# Nanobody swaps against a VOC family protein

The target is a VOC family protein from Actinomycetes.

Target sequence: MTATLHHVALTVTDIEESVSWYSDLFGFKELAREEHHGGNGGHAVVLGPEDWSMFVVMNEHPTNAGEAFDPVRTGLDHVGFTVADRETLDEWVAKLESRGVTYSPVTEHGWGWSLNFRDPDDVQLQLIAFAGS

Starting nanobody, numbered sequentially along the chain: QVQLQESGGGLVQAGDSLRLSCAASGRTISDYVMGWFRQAPGKEREFVAASAWFNFYADSVKGRFTISRNNAKNTVYLQMNSLKPEDTAVYYCVAVPLRNSLGMNRPEVYDYWGQGTQVTVSS

All structures and binding changes here are computer predictions, not measurements.

## Mutant 1

How do F56V, L102I and R106D compare with the first reference, the starting nanobody?

Result: Computed binding drops sharply, and no reliable complex emerges. In the reference, CDR2's Phe56 rests against target Leu31, Ala32, Val46 and Trp52, while CDR3's Leu102 meets target His6, Ser53 and Phe55. Beta-branched replacements may fit poorly, and Asp106 could repel target Asp51.

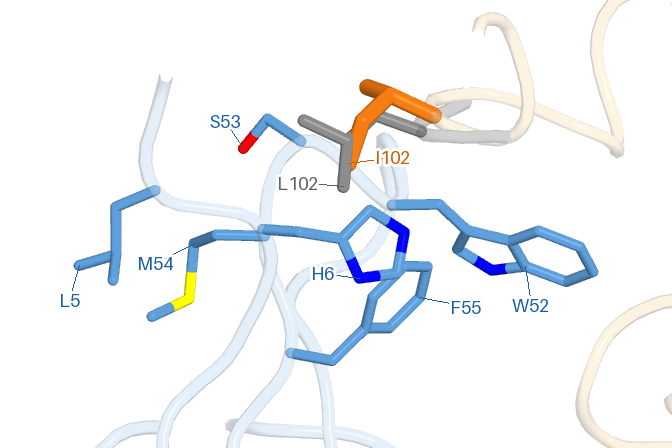
L102I near target His6, Ser53 and Phe55, with the old side chain gray, the new one orange and target residues blue. Each close-up shows one of several predicted models, with close polar atoms joined by dashes; the text follows the consensus of the predictions, so the two can differ.

## Mutant 2

What follows from N105D and R106K in CDR3?

Result: The mutant ranks far lower, with its placement uncertain. The binder's Asn105 lies against target Trp52 and hydrogen-bonds to the backbone of target Glu50. Aspartate cannot donate a side-chain hydrogen bond, which may matter here.

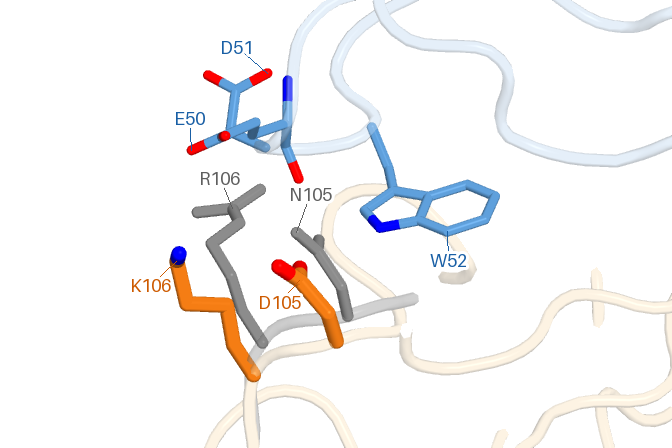
N105D and R106K beside target Glu50, Asp51 and Trp52.

## Mutant 3

What about F56M, S101H and N105I?

Result: They are expected to hurt badly, and the model cannot settle on a complex. The swaps remove Phe56's ring and the side chains that hydrogen-bond to the target: Ser101 to His6, and Asn105 to the Glu50 backbone.

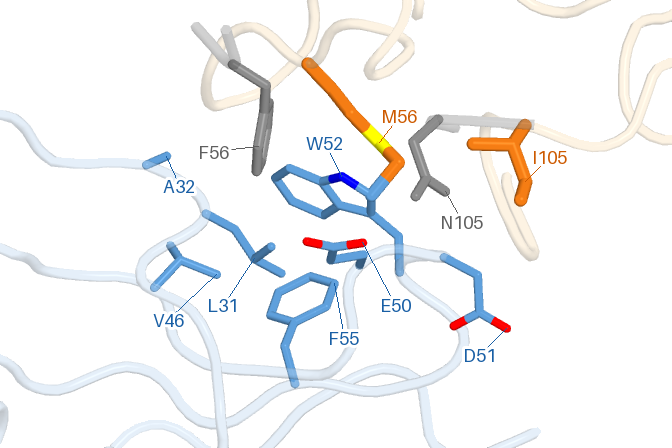
F56M and N105I with target Leu31, Val46, Glu50 and Trp52.

## Mutant 4

How do F56V, L102V and G103W fare?

Result: Computed binding falls steeply, leaving no trustworthy pose. The binder's Gly103 makes a backbone-to-backbone hydrogen bond with target Trp52. Tryptophan's bulk cannot be singled out, since both valines shrink hydrophobic contact residues.

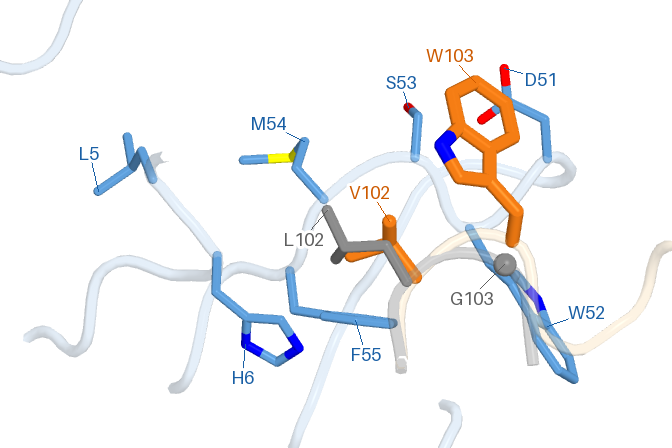
L102V and G103W near target His6, Trp52 and Phe55.

## Mutant 5

Where do Y57N, L102I and N105F rank?

Result: Far lower, without a dependable pose. CDR2's Tyr57 only grazes target Leu31, so reshaping Leu102 or losing Asn105's hydrogen bond seems a likelier cause.

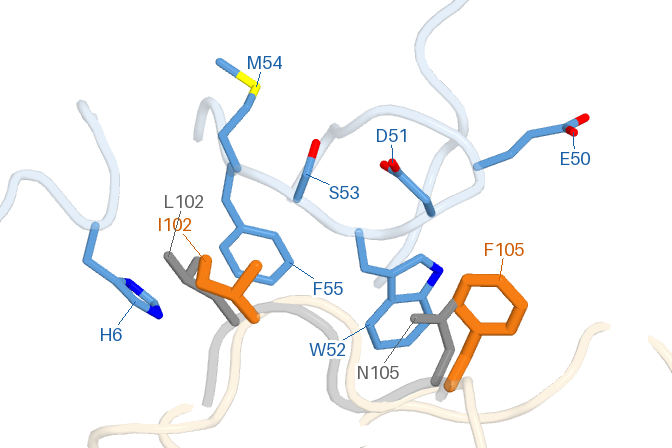
L102I and N105F near target His6, Glu50 and Trp52.

## Mutant 6

What happens with L102S, G103V and M104I?

Result: Computed binding goes far down, and the arrangement is unresolved. Serine gives up Leu102's hydrophobic surface. Beta-branching may also strain CDR3 where Gly103 and Met104 meet target Trp52.

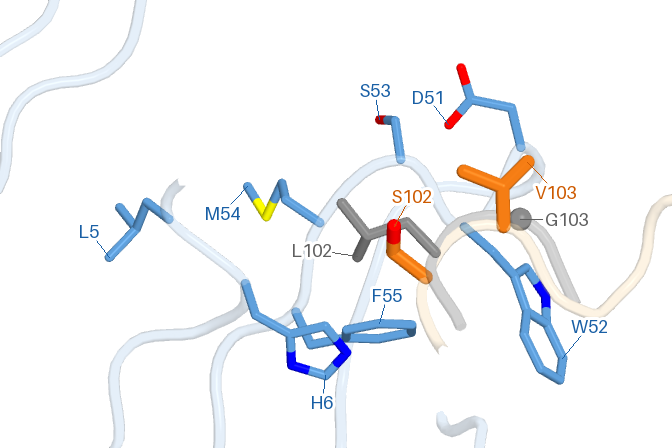
L102S and G103V beside target His6, Trp52 and Ser53.

## Mutant 7

What is the effect of F56S, Y57R and L102Q?

Result: The mutant ranks much lower and finds no convincing fit. Polar groups replace the binder's Phe56 and Leu102, probably a poor match for target Leu31, Val46 and Phe55.

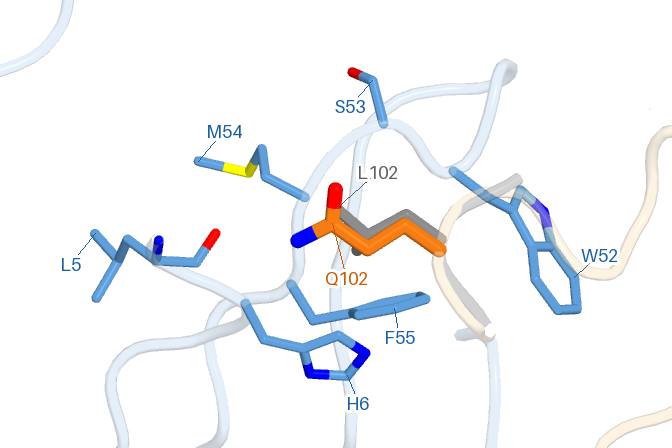
L102Q, overlaid on the reference pose, near target His6, Ser53 and Phe55.

## Mutant 8

How do G103Y and R106K compare?

Result: Computed binding goes up, and this mutant becomes the reference. Tyr103 keeps the backbone bond to target Trp52 and adds packing against target Asp51 and Ser53, plausibly covering surface that glycine leaves bare. Lys106 rests against target Asp51, which arginine only brushes. Either swap could account for the gain.

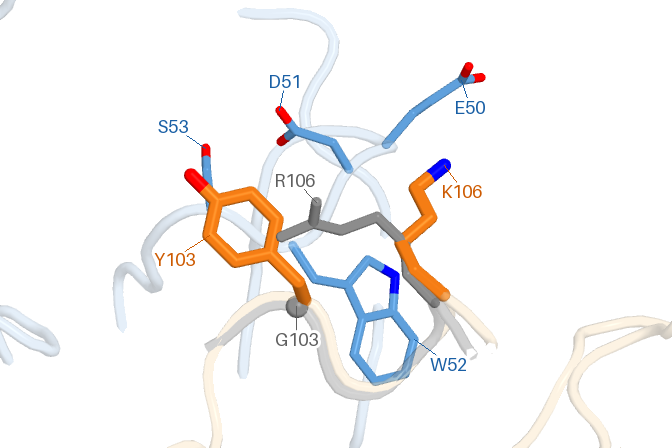
G103Y and R106K with target Asp51, Trp52 and Ser53.

## Mutant 9

What do F56L, L102W and N105S do to this reference?

Result: They are expected to hurt greatly, and no credible complex forms. Leucine lacks Phe56's flat face, tryptophan may crowd target His6 and Phe55, and serine may not reach the backbone of target Glu50.

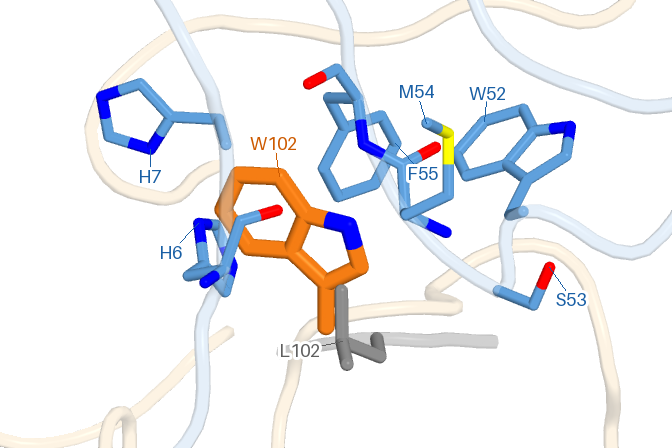
L102W, overlaid on the reference pose, near target His6, Ser53 and Phe55.

## Mutant 10

How about T28S and N105D?

Result: The pair ranks far lower, with no reliable placement. CDR1's Thr28 has no lasting target contact, so suspicion falls on Asp105. As in mutant 2, it puts negative charge near target Glu50 and Asp51.

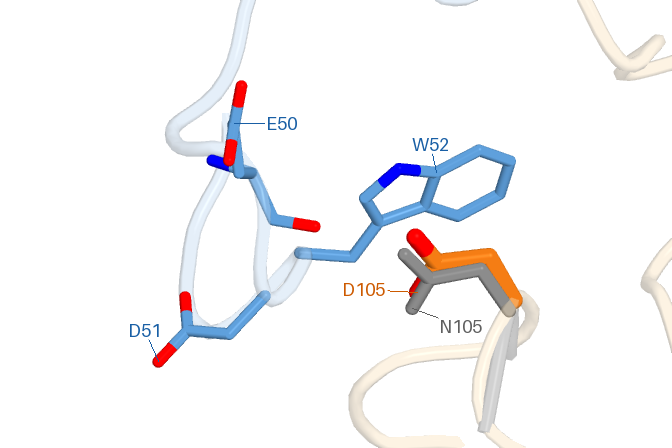
N105D, overlaid on the reference pose, beside target Glu50, Asp51 and Trp52.

## Mutant 11

What comes of F54L, L102M and Y103L?

Result: Computed binding declines heavily. CDR2's Phe54 spans target Ala32, Glu34, His37, Ala44 and Val46, whereas leucine keeps only Ala32 and Glu34. Met102 retains only target His6, and Leu103 loses target Asp51. The thinner packing probably explains the fall.

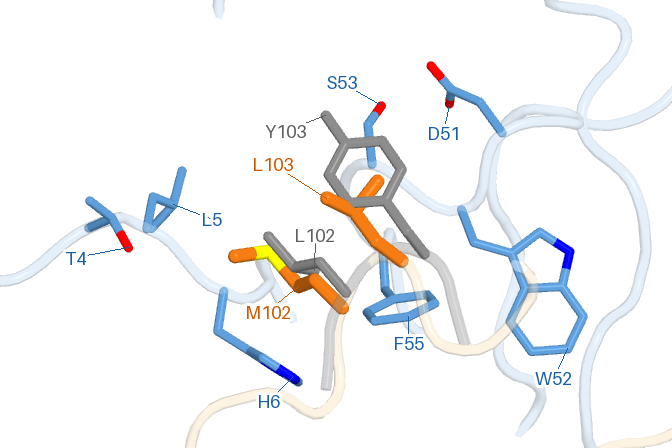
L102M and Y103L near target His6, Asp51, Ser53 and Phe55.

## Mutant 12

Where do L102G and N105P stand?

Result: The mutant ranks lower. Gly102 gives up leucine's packing and merely skims target Trp52. Pro105 stays against that tryptophan but cannot donate a hydrogen bond to target Glu50. The binder's Lys106 also loses target Asp51.

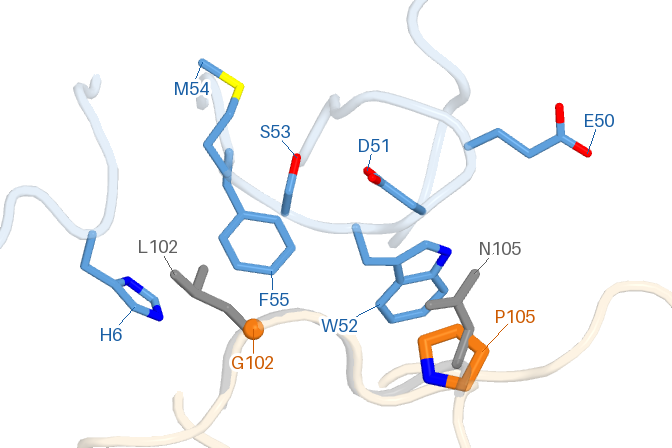
L102G and N105P with target His6, Glu50, Trp52 and Phe55.

## Mutant 13

What do W53E, L102Y and Y103K bring?

Result: A large fall in computed binding. CDR2's Trp53 lies against target His6 and Phe55, while glutamate only grazes the like-charged target Glu34. Tyr102 loses target Ser53, and Lys103 loses its packing on target Asp51. A new backbone bond from Ser101 to target His6 evidently does not compensate.

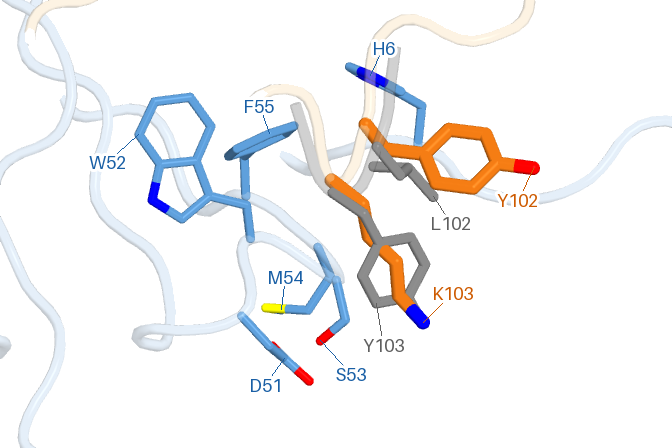
L102Y and Y103K near target His6, Asp51, Ser53 and Phe55.

## Mutant 14

How do N55L, R99E and N105D perform?

Result: They rank higher, and all are carried into a new reference. Asp105 trades the bond to target Glu50 for one to target Trp52, whose ring NH is a plausible donor, and still lies against it. CDR2's Leu55 lightly touches target Leu31 and Ala32, while CDR3's Glu99 has no persistent contact.

N105D also appears in mutants 2 and 10, so its effect seems to depend on accompanying swaps. The contacts do not explain why.

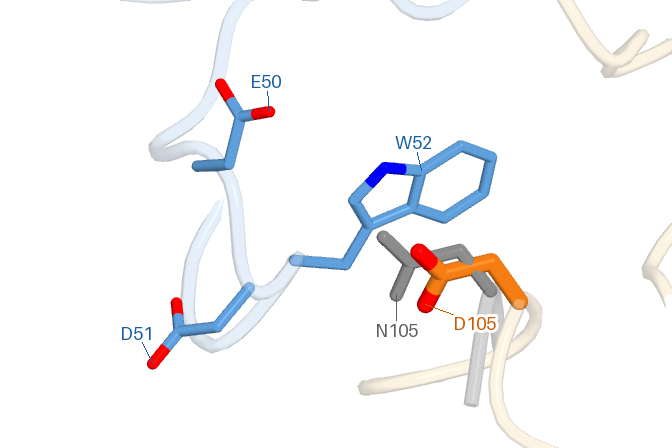
N105D beside target Glu50, Asp51 and Trp52.

## Mutant 15

What happens with Y103I and D105N?

Result: Computed binding goes down sharply. Ile103 keeps the backbone bond and the contact with target Ser53, but loses tyrosine's packing on target Asp51 and Trp52. Asn105 returns to bonding with target Glu50 instead of Trp52.

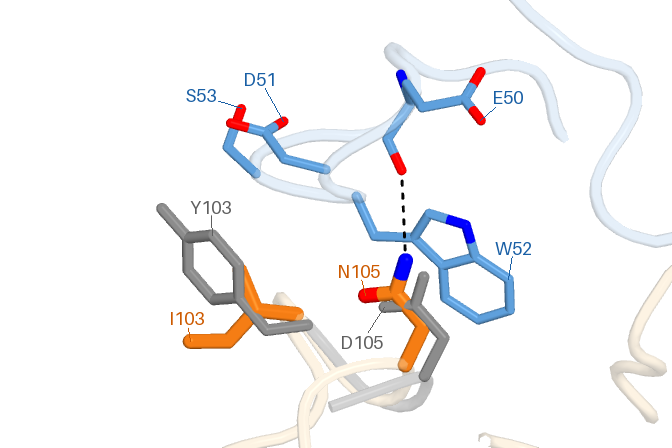
Y103I and D105N with target Glu50, Asp51, Trp52 and Ser53.

## Mutant 16

And E99A with D105N?

Result: This pair is expected to hurt. Asn105 again switches to target Glu50, and position 99 stays without lasting contact. The drop is smaller than in mutant 15, suggesting that losing Tyr103 adds to the damage there.

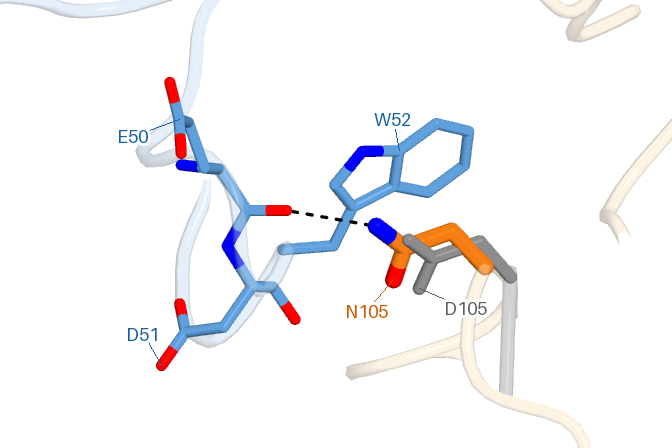
D105N near target Glu50, Asp51 and Trp52.

## Mutant 17

How do F56E and L102H fare?

Result: They rank far lower, and the pose becomes unreliable. Glutamate would bring charge against target Leu31 and Val46. Histidine may fit poorly where Leu102 now meets target His6, Ser53, Met54 and Phe55.

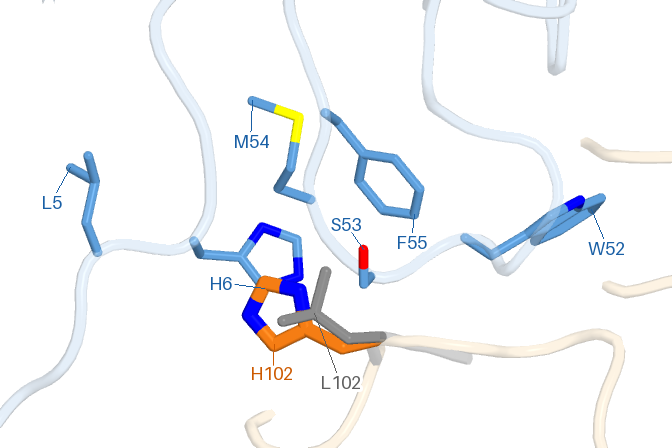
L102H, overlaid on the reference pose, near target His6, Met54 and Phe55.

## Mutant 18

What is the effect of L55I and S101Y?

Result: Computed binding plunges, with no dependable complex. Leu55 makes only slight contact, but Ser101 hydrogen-bonds to target His6 through both backbone and side chain. Tyrosine may be too large to preserve that geometry.

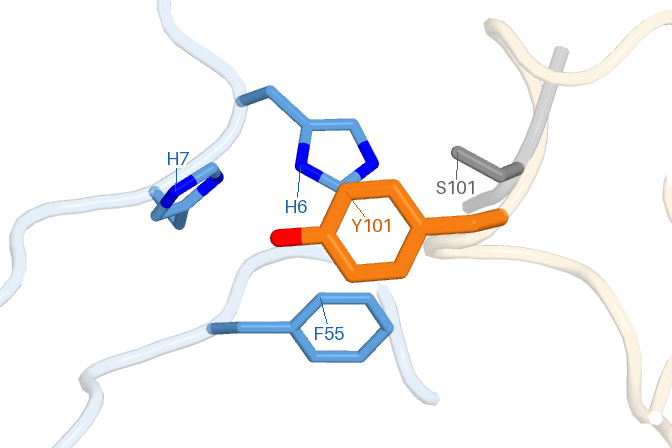
S101Y, overlaid on the reference pose, near target His6, His7 and Phe55.

## The final design

Mutant 14 is the overall best, carrying N55L, R99E, G103Y, N105D and R106K. It ranks far higher than the start, with moderate confidence in its predicted interface.

Final sequence: QVQLQESGGGLVQAGDSLRLSCAASGRTISDYVMGWFRQAPGKEREFVAASAWFLFYADSVKGRFTISRNNAKNTVYLQMNSLKPEDTAVYYCVAVPLENSLYMDKPEVYDYWGQGTQVTVSS

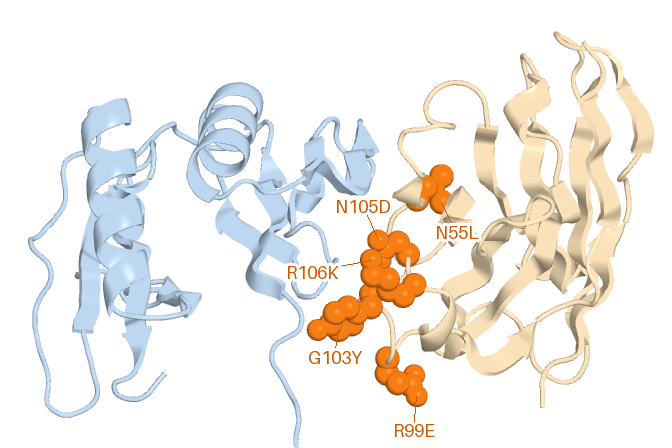
The whole final complex, with the target pale blue, the binder pale orange and side chains that differ from the start as orange spheres.

## What this target wants

Every mutant combines swaps, so preferences at single positions are inferences.

The predictions favor surrounding target Trp52 with the binder's Phe47, Phe56, Tyr103, Met104 and Asp105. Position 103 supplies a backbone hydrogen bond, and tyrosine there covers more of the target than glycine, leucine, isoleucine or lysine. Aspartate at 105 is favored only alongside Leu55 and Glu99. Lys106 is carried along, though its contact with target Asp51 is not prominent in the final model.

They also favor aromatic side chains in CDR2: Trp53 against target His6 and Phe55, and Phe54 and Phe56 over the strands bearing target Ala32 and Val46. Target His6 appears to suit a small hydrogen-bonding Ser101 with Leu102 beside it. The framework's Lys62 adds a bond to the backbone of target Glu30.

The predictions argue against shrinking or charging the CDR2 aromatics, enlarging Ser101 or replacing Leu102. Every mutant that does so ranks lower, even when the swap is as mild as leucine to isoleucine.